# Fitting a minibinder to a Strongyloides insulin-like peptide

The target, insulin-like peptide type delta from Strongyloides, offers a site built partly from helices and partly from loops, where aromatic and aliphatic side chains lie among polar groups. A binder must cover the greasy surface while compensating any polar atoms that it shields from water.

The target sequence is: MKNIYLLNFILILFSFQGETVIEKLCGDKLQQYMIKACAFGKENKPCMIGDVEKLKYDCCNSGCNMNKIYLYCCFTNQCLKLCYPNKNYTNNEIY

The starting binder, a helical protein of 64 residues, is: SILEELNRIEREFPLTEQEKSIIYILRKLAKEGDLEQIRSLSEFFKDRRPEIYERIMRALAEEQ

Predicted starting complex, target first:
Amino acid sequence: MKNIYLLNFILILFSFQGETVIEKLCGDKLQQYMIKACAFGKENKPCMIGDVEKLKYDCCNSGCNMNKIYLYCCFTNQCLKLCYPNKNYTNNEIY
Amino acid sequence: SILEELNRIEREFPLTEQEKSIIYILRKLAKEGDLEQIRSLSEFFKDRRPEIYERIMRALAEEQ
Repeated sequence: MKNIYLLNFILILFSFQGETVIEKLCGDKLQQYMIKACAFGKENKPCMIGDVEKLKYDCCNSGCNMNKIYLYCCFTNQCLKLCYPNKNYTNNEIY
Repeated sequence: SILEELNRIEREFPLTEQEKSIIYILRKLAKEGDLEQIRSLSEFFKDRRPEIYERIMRALAEEQ
């Protein structure tokens, strides 16, 4: 019984470390990370700016973490209007 | 609270578009309670905007 609680605690610690650790991210896994980082509110499409194709290449070939992906997010009102034109989002709300 | 401090930072400082987006992400992480990710992401400001970095770190210390 004690080992079950210890194993569960270890799994929680690995989850935290996985978000800051550099790892190679490609395809669907990278898409999941990009949504987690850059999808506004409850959207399933990330809102990003800059050279996203370079980010994808670097993440897949060299590796990245959430911090690197966050740098490509754009949540200004201008970006939100372009990314989600029918939603009327503003960046002063946390959805 | 860290969320209140992040709101004050956005109102008090002129911010680039990228900085505004980073502050939004930090506010979202604060609402989720992910203080470790806030600390990690705030490193973006350490050399770029040390006055913002220090306020975030102070607010994080008070949250703990």

All structures and binding outcomes here come from computation, not experiment. Each design makes its swaps in the incumbent, the best binder so far, and is compared with it. Swaps are always in the binder, whose second and third helices form most of the starting interface.

## 1. Positions 10 and 27

Isoleucine in place of Glu10 and glutamate in place of Arg27 give a predicted loss. Ile10, in the first helix, packs against the target's Ile94. However, Arg27 in the second helix donates a hydrogen bond to the target's Asn91 backbone, which Glu27 cannot do, and the new acid sits near the target's Glu93. Repulsion plausibly outweighs the added packing.

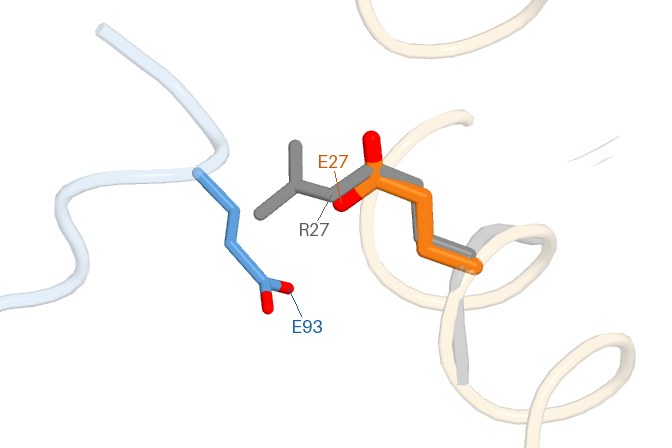
Glutamate in place of Arg27 near the target's Glu93, with the old binder laid onto the new pose; close-ups show old side chains gray, new ones orange and target residues blue. Only one of the repeated predictions is pictured each time, with dashes for its possible hydrogen bonds; the text goes by what most predictions agree on, which may be fewer bonds.

## 2. Positions 21 and 37

With aspartate in place of Ser21 and alanine in place of Gln37, the modelled interaction gets weaker. No reliable pose emerges, so only the incumbent offers clues. Its Ser21 fits against the target's Cys74 and hydrogen-bonds to the Phe75 backbone, a snug setting that may not accept a charge. Gln37, in the third helix, bonds to the target's Asn67 and rests on Tyr70, probably beyond alanine's reach.

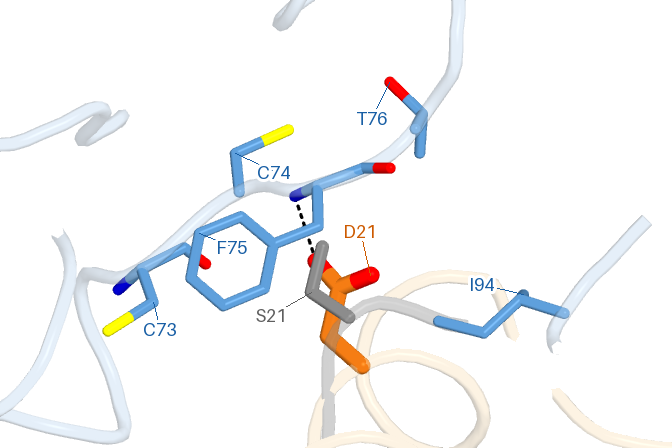
Aspartate in place of Ser21, with the target's Cys73, Cys74, Phe75 and Thr76.

## 3. Positions 18 and 41

This design has isoleucine in place of Gln18 and alanine in place of Leu41, and predicted affinity decreases. Ile18 loses glutamine's hydrogen bond to the target's Leu71 backbone and only grazes that residue. Ala41, in the third helix, keeps leucine's contact with the target's Tyr70 but loses Asn67. New hydrogen bonds elsewhere apparently fail to make up the difference.

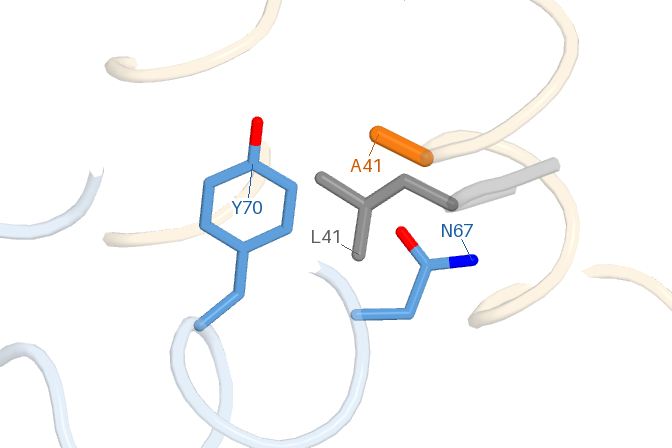
Alanine in place of Leu41, beside the target's Asn67 and Tyr70.

## 4. Positions 24 and 29

Alanine in place of Tyr24 and glutamate in place of Leu29 bring a large predicted loss. The binder can no longer be placed with confidence. In the incumbent, Tyr24 projects from the second helix into the target's Phe40, Phe75, Asn91 and Ile94, whereas Leu29 merely brushes the target's Tyr70. Removing the ring is the likelier cause, though both swaps may contribute.

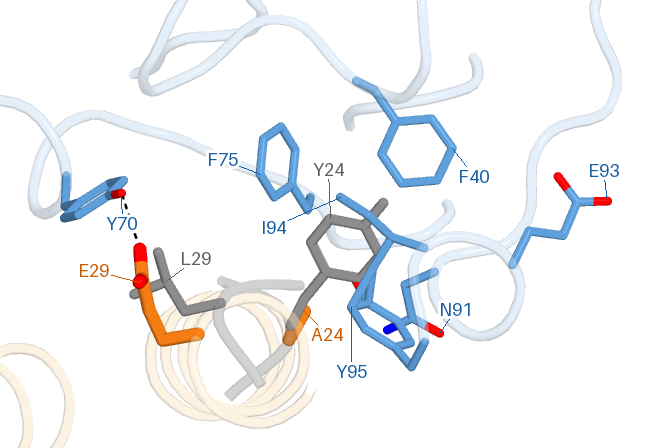
Alanine in place of Tyr24 and glutamate in place of Leu29, with the target's Phe40, Tyr70, Phe75 and Ile94.

## 5. Positions 24 and 29

Putting aspartate in place of Tyr24 and arginine in place of Leu29 is predicted to weaken binding. The pose is again uncertain. A short carboxylate seems a poor substitute for a ring against the target's phenylalanines, since it is costly to dehydrate and covers little surface.

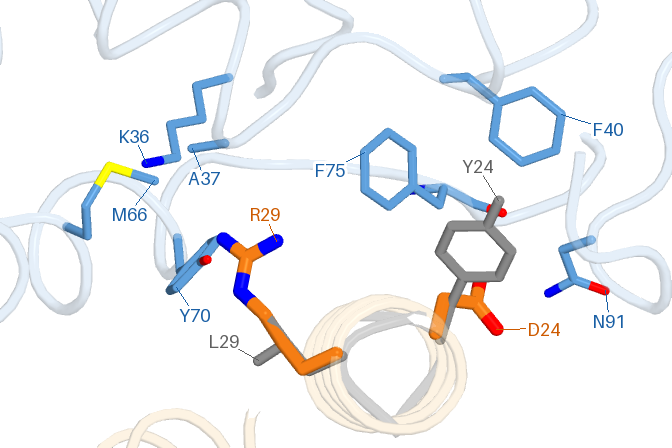
Aspartate in place of Tyr24 and arginine in place of Leu29, laid onto the incumbent's pose near the target's Phe40, Tyr70 and Phe75.

## 6. Positions 17 and 37

With tyrosine in place of Glu17 and isoleucine in place of Gln37, predicted affinity decreases sharply. There is no dependable pose to inspect. The incumbent's Glu17, in the second helix, packs and hydrogen-bonds with the target's Thr76, where a ring may fit awkwardly. Isoleucine's side chain also cannot reproduce glutamine's bond to the target's Asn67.

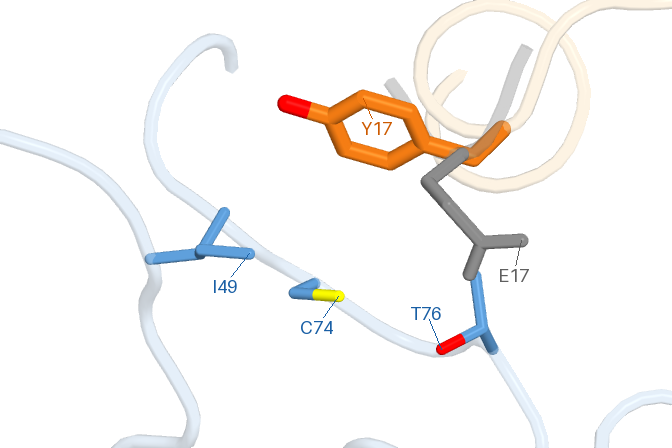
Tyrosine in place of Glu17, with the target's Ile49, Cys74 and Thr76.

## 7. Positions 25 and 41

Tyrosine in place of Ile25 and histidine in place of Leu41 make the modelled interaction weaker. The binder finds no convincing placement. Ile25 normally nestles against the target's Tyr70, Cys73 and Phe75, and Leu41 also meets that tyrosine. Rigid, more polar rings may suit this patch less well than aliphatic side chains.

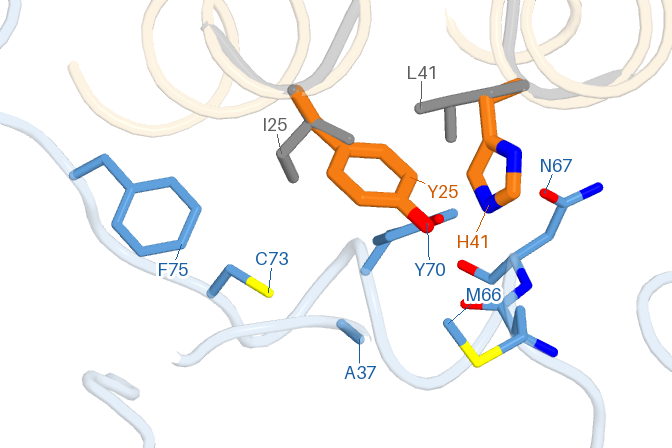
Tyrosine in place of Ile25 and histidine in place of Leu41, laid onto the incumbent's pose near the target's Asn67, Tyr70, Cys73 and Phe75.

## 8. Positions 24 and 41

For tryptophan in place of Tyr24 and histidine in place of Leu41, the predicted loss is large. Tryptophan preserves aromatic character but adds bulk beside the target's Phe40 and Phe75, while histidine brings polarity to a packing position. Without a trustworthy pose, neither explanation can be checked.

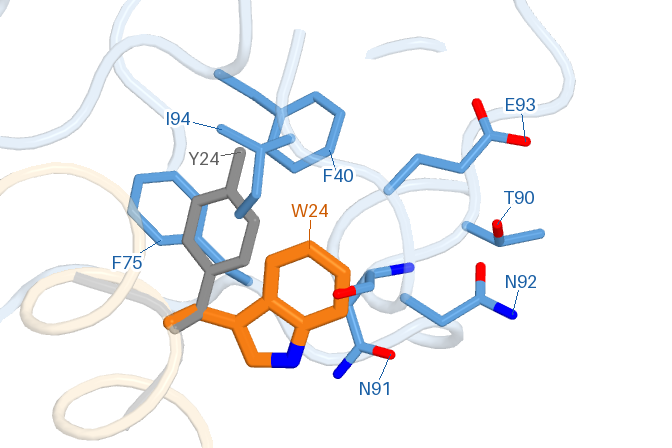
Tryptophan in place of Tyr24, laid onto the incumbent's pose among the target's Phe40, Phe75, Asn91 and Ile94.

## 9. Positions 24 and 31

Asparagine in place of Tyr24, together with tryptophan in place of Lys31, is predicted to weaken binding. The pose remains unresolved. A small amide probably cannot fill the space that tyrosine vacates. Lys31, late in the second helix, leans on the target's Ile94, and whether tryptophan does likewise is unknown.

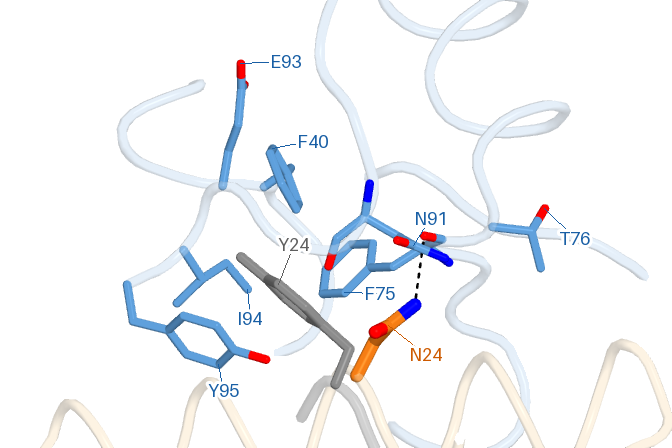
Asparagine in place of Tyr24, with the target's Phe40, Phe75, Asn91 and Ile94.

## 10. Positions 24 and 41

With glutamate in place of both Tyr24 and Leu41, the modelled interaction gets much weaker. No credible pose is found. Both original side chains cover aromatic residues of the target, so keeping the old arrangement would presumably mean pressing negative charges onto largely nonpolar surface.

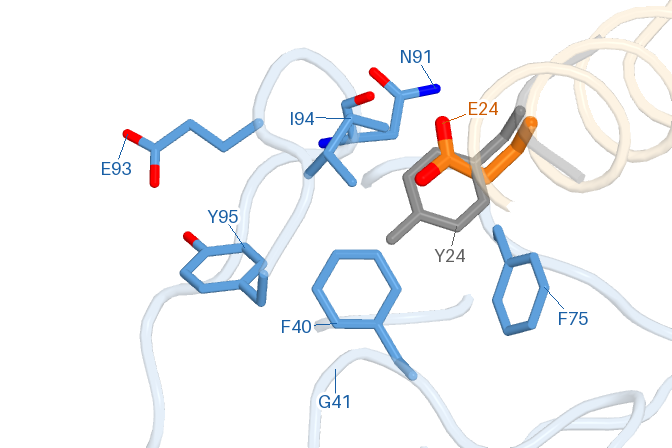
Glutamate in place of Tyr24, laid onto the incumbent's pose near the target's Phe40, Phe75 and Glu93.

## 11. Positions 24 and 31

Tryptophan in place of Tyr24 and asparagine in place of Lys31 yield a predicted loss. Trp24 retains packing on the target's Phe40, Phe75 and Asn91 and bonds to the Glu93 backbone, but it gives up Ile94, which Asn31 scarcely reaches. The binder's Glu17 and Gln18 also lose their hydrogen bonds. The larger ring thus fits, perhaps at the price of shifting the helix.

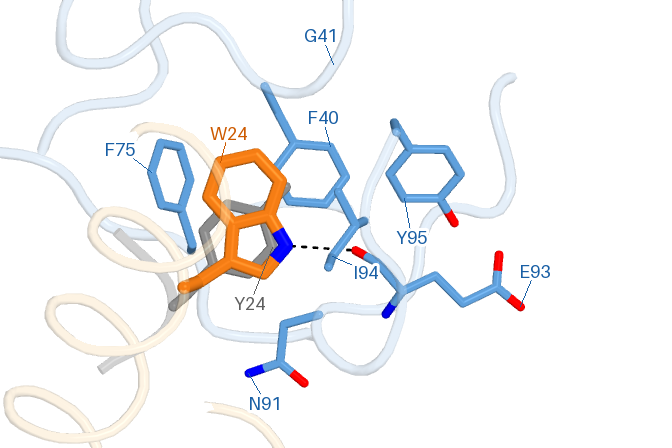
Tryptophan in place of Tyr24, among the target's Phe40, Phe75, Asn91 and Glu93.

## 12. Positions 28 and 41

With arginine in place of Lys28 and methionine in place of Leu41, predicted affinity increases greatly. Lys28, in the second helix, makes only glancing contact with the target's Lys36 and Ile94, whereas Arg28 hydrogen-bonds to the target's Ala37 backbone. Its longer reach and guanidinium group are well suited to carbonyl oxygens. Met41 packs on the target's Asn67 and Tyr70 as leucine does, though its flexible chain may fit better. Either swap could drive the gain, and both enter the new incumbent.

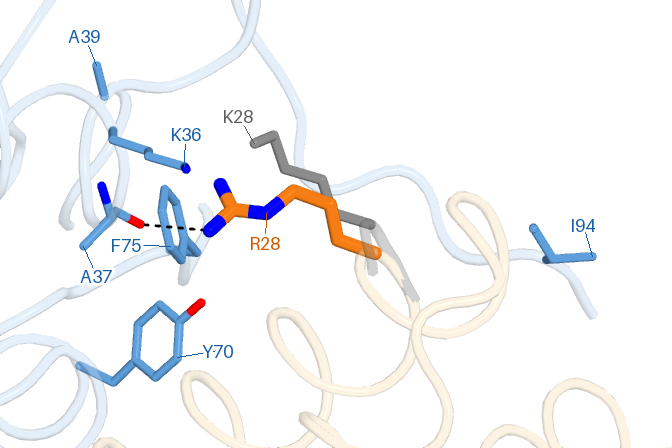
Arginine in place of Lys28, with the target's Lys36, Ala37 and Ala39.

## 13. Positions 10 and 41

Alanine in place of Glu10 and leucine in place of Met41 produce a large predicted loss. Neither residue at position 10 contacts the target consistently. Leu41 keeps the target's Tyr70 but loses Asn67, and the binder's Glu17 loses its bond to the target's Thr76. Because Arg28 is still present, methionine seems to matter in its own right, although an indirect effect of Ala10 remains possible.

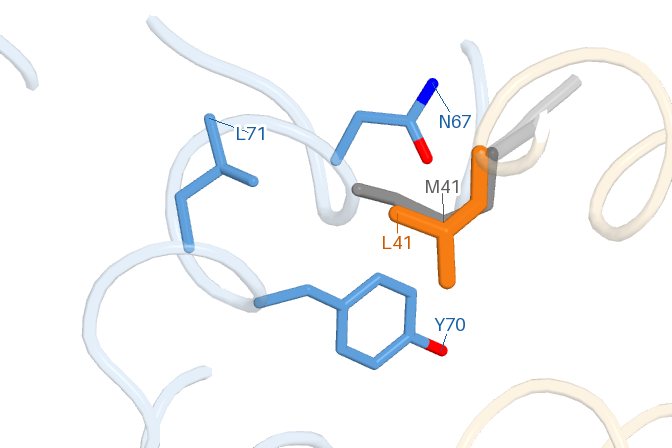
Leucine in place of Met41, beside the target's Asn67, Tyr70 and Leu71.

## 14. Positions 17 and 31

Aspartate in place of Glu17 and phenylalanine in place of Lys31 are predicted to strengthen binding. Asp17 still packs on the target's Thr76 but gives up the hydrogen bond. Phe31 takes over lysine's contact with the target's Ile94, plausibly offering a better nonpolar partner, and the binder's Ser21 gains packing on the target's Phe75. The contributions cannot be separated, and both swaps carry forward.

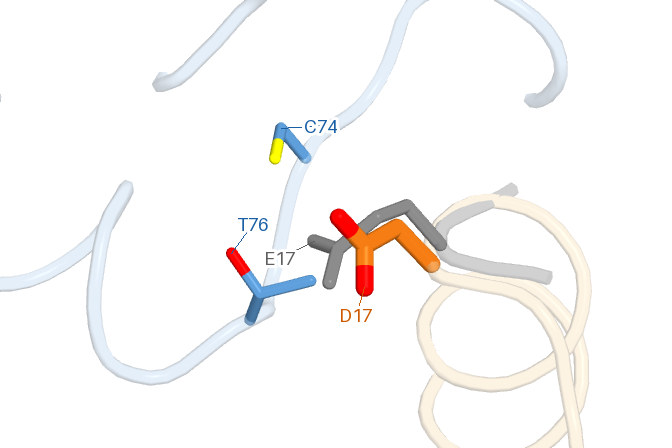
Aspartate in place of Glu17, with the target's Cys74 and Thr76.

## 15. Positions 17 and 18

Given glutamate in place of Asp17 and tyrosine in place of Gln18, the modelled interaction gets far weaker. Position 17 packs on the target's Thr76 either way. Tyr18 hydrogen-bonds to the backbone of the target's Leu71, a residue that Gln18 hardly meets in this incumbent. The contacts look favorable and leave the loss unexplained.

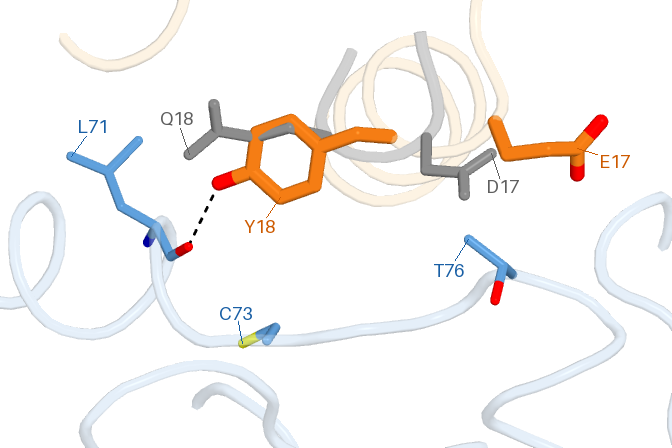
Tyrosine in place of Gln18 and glutamate in place of Asp17, with the target's Leu71, Cys73 and Thr76.

## 16. Positions 7 and 17

Arginine in place of Asn7 and glutamate in place of Asp17 give a predicted gain. Asn7 has no lasting contact, but Arg7 reaches from the first helix to bond with the backbone of the target's terminal Tyr95. The binder's Tyr24 now packs on that tyrosine and bonds to the target's Gly41 backbone, while Arg27 gains a bond to the target's Asn91 and Phe31 leaves Ile94.

Glu17 simply keeps the packing on the target's Thr76. Since it appears in both this design and the previous one, Arg7 is the likelier source of this gain and Tyr18 of that loss, though neither is tested alone. This design becomes the incumbent.

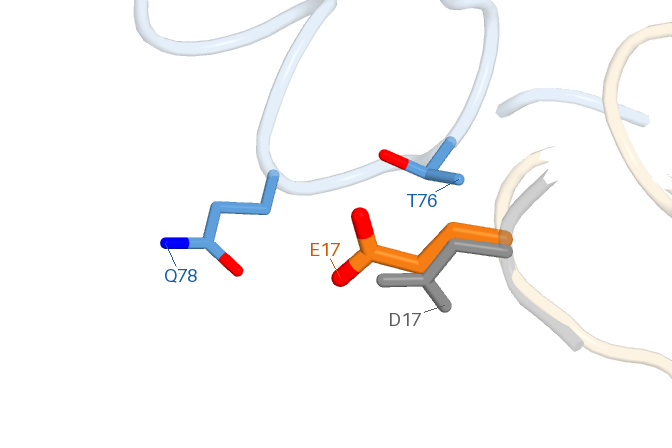
Glutamate in place of Asp17, with the target's Thr76 and Gln78.

## 17. Positions 18 and 24

With valine in place of Gln18 and threonine in place of Tyr24, predicted affinity decreases steeply. Val18 drops glutamine's bond to the target's Leu71 backbone and makes no steady contact. Thr24 keeps the target's Phe75 and bonds to Asn91, but loses Phe40, Gly41, Ile94 and Tyr95. The binder's Glu17 and Ser21 lose packing too, suggesting a broadly loosened helix.

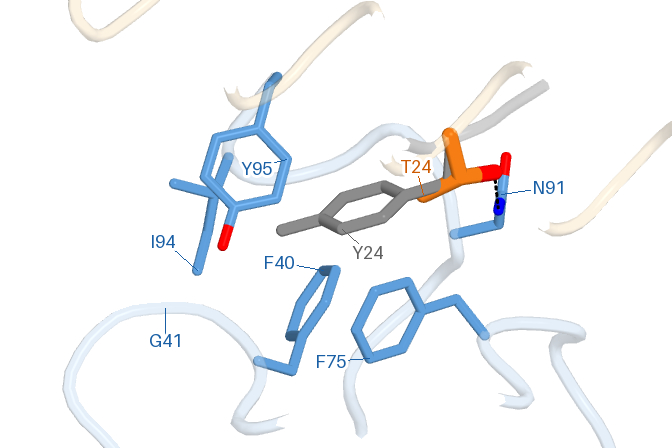
Threonine in place of Tyr24, with the target's Phe40, Phe75, Asn91 and Tyr95.

## What the target wants from a binder

Design 16 is the best overall, with a confidently modelled interface and a large predicted gain over the start. It carries arginine in place of Asn7 and Lys28, phenylalanine in place of Lys31, and methionine in place of Leu41.

Its sequence is: SILEELRRIEREFPLTEQEKSIIYILRRLAFEGDLEQIRSMSEFFKDRRPEIYERIMRALAEEQ

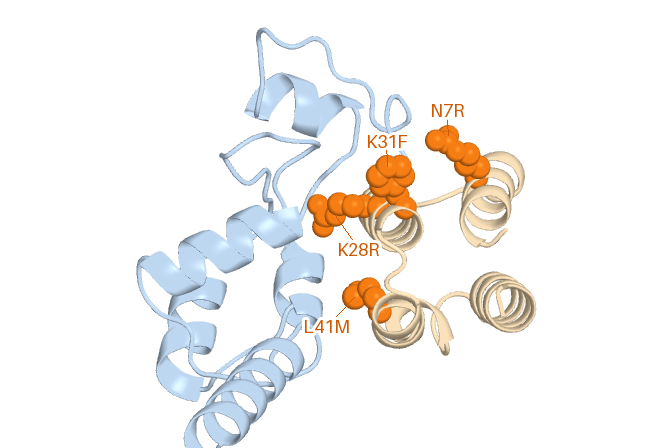
The final complex, with the target pale blue, the binder pale orange and side chains that differ from the start as orange spheres.

The predictions favor a nonpolar center on the binder's second helix. Tyr24 covers the target's Phe40, Phe75, Ile94 and Tyr95, Ile25 meets the target's Tyr70, Cys73 and Phe75, and Phe31 ends up against the target's Tyr95. From the third helix, flexible Met41 packs on the target's Asn67 and Tyr70, and Phe44 on its Leu71.

Around that center, they favor hydrogen-bond donors aimed at the target's backbone. The binder's Arg7 reaches Tyr95, Arg27 reaches Asn91 and Tyr95, and Arg28 reaches Lys36, Ala37 and Ala39. Neutral polar side chains do similar work: the binder's Gln18 and small Ser21 bond to the target's backbone at Leu71 and Phe75, and its Gln37 and Ser40 to the target's Asn67. Binder position 17 accepts either acid.

Because swaps come in pairs, the cautions are inferences. The predictions argue against replacing the binder's Tyr24, even with tryptophan, against acids at its positions 21, 27 or 41, against rings at 17, 18 or 25, and against exchanging Gln18 or Gln37 for nonpolar side chains.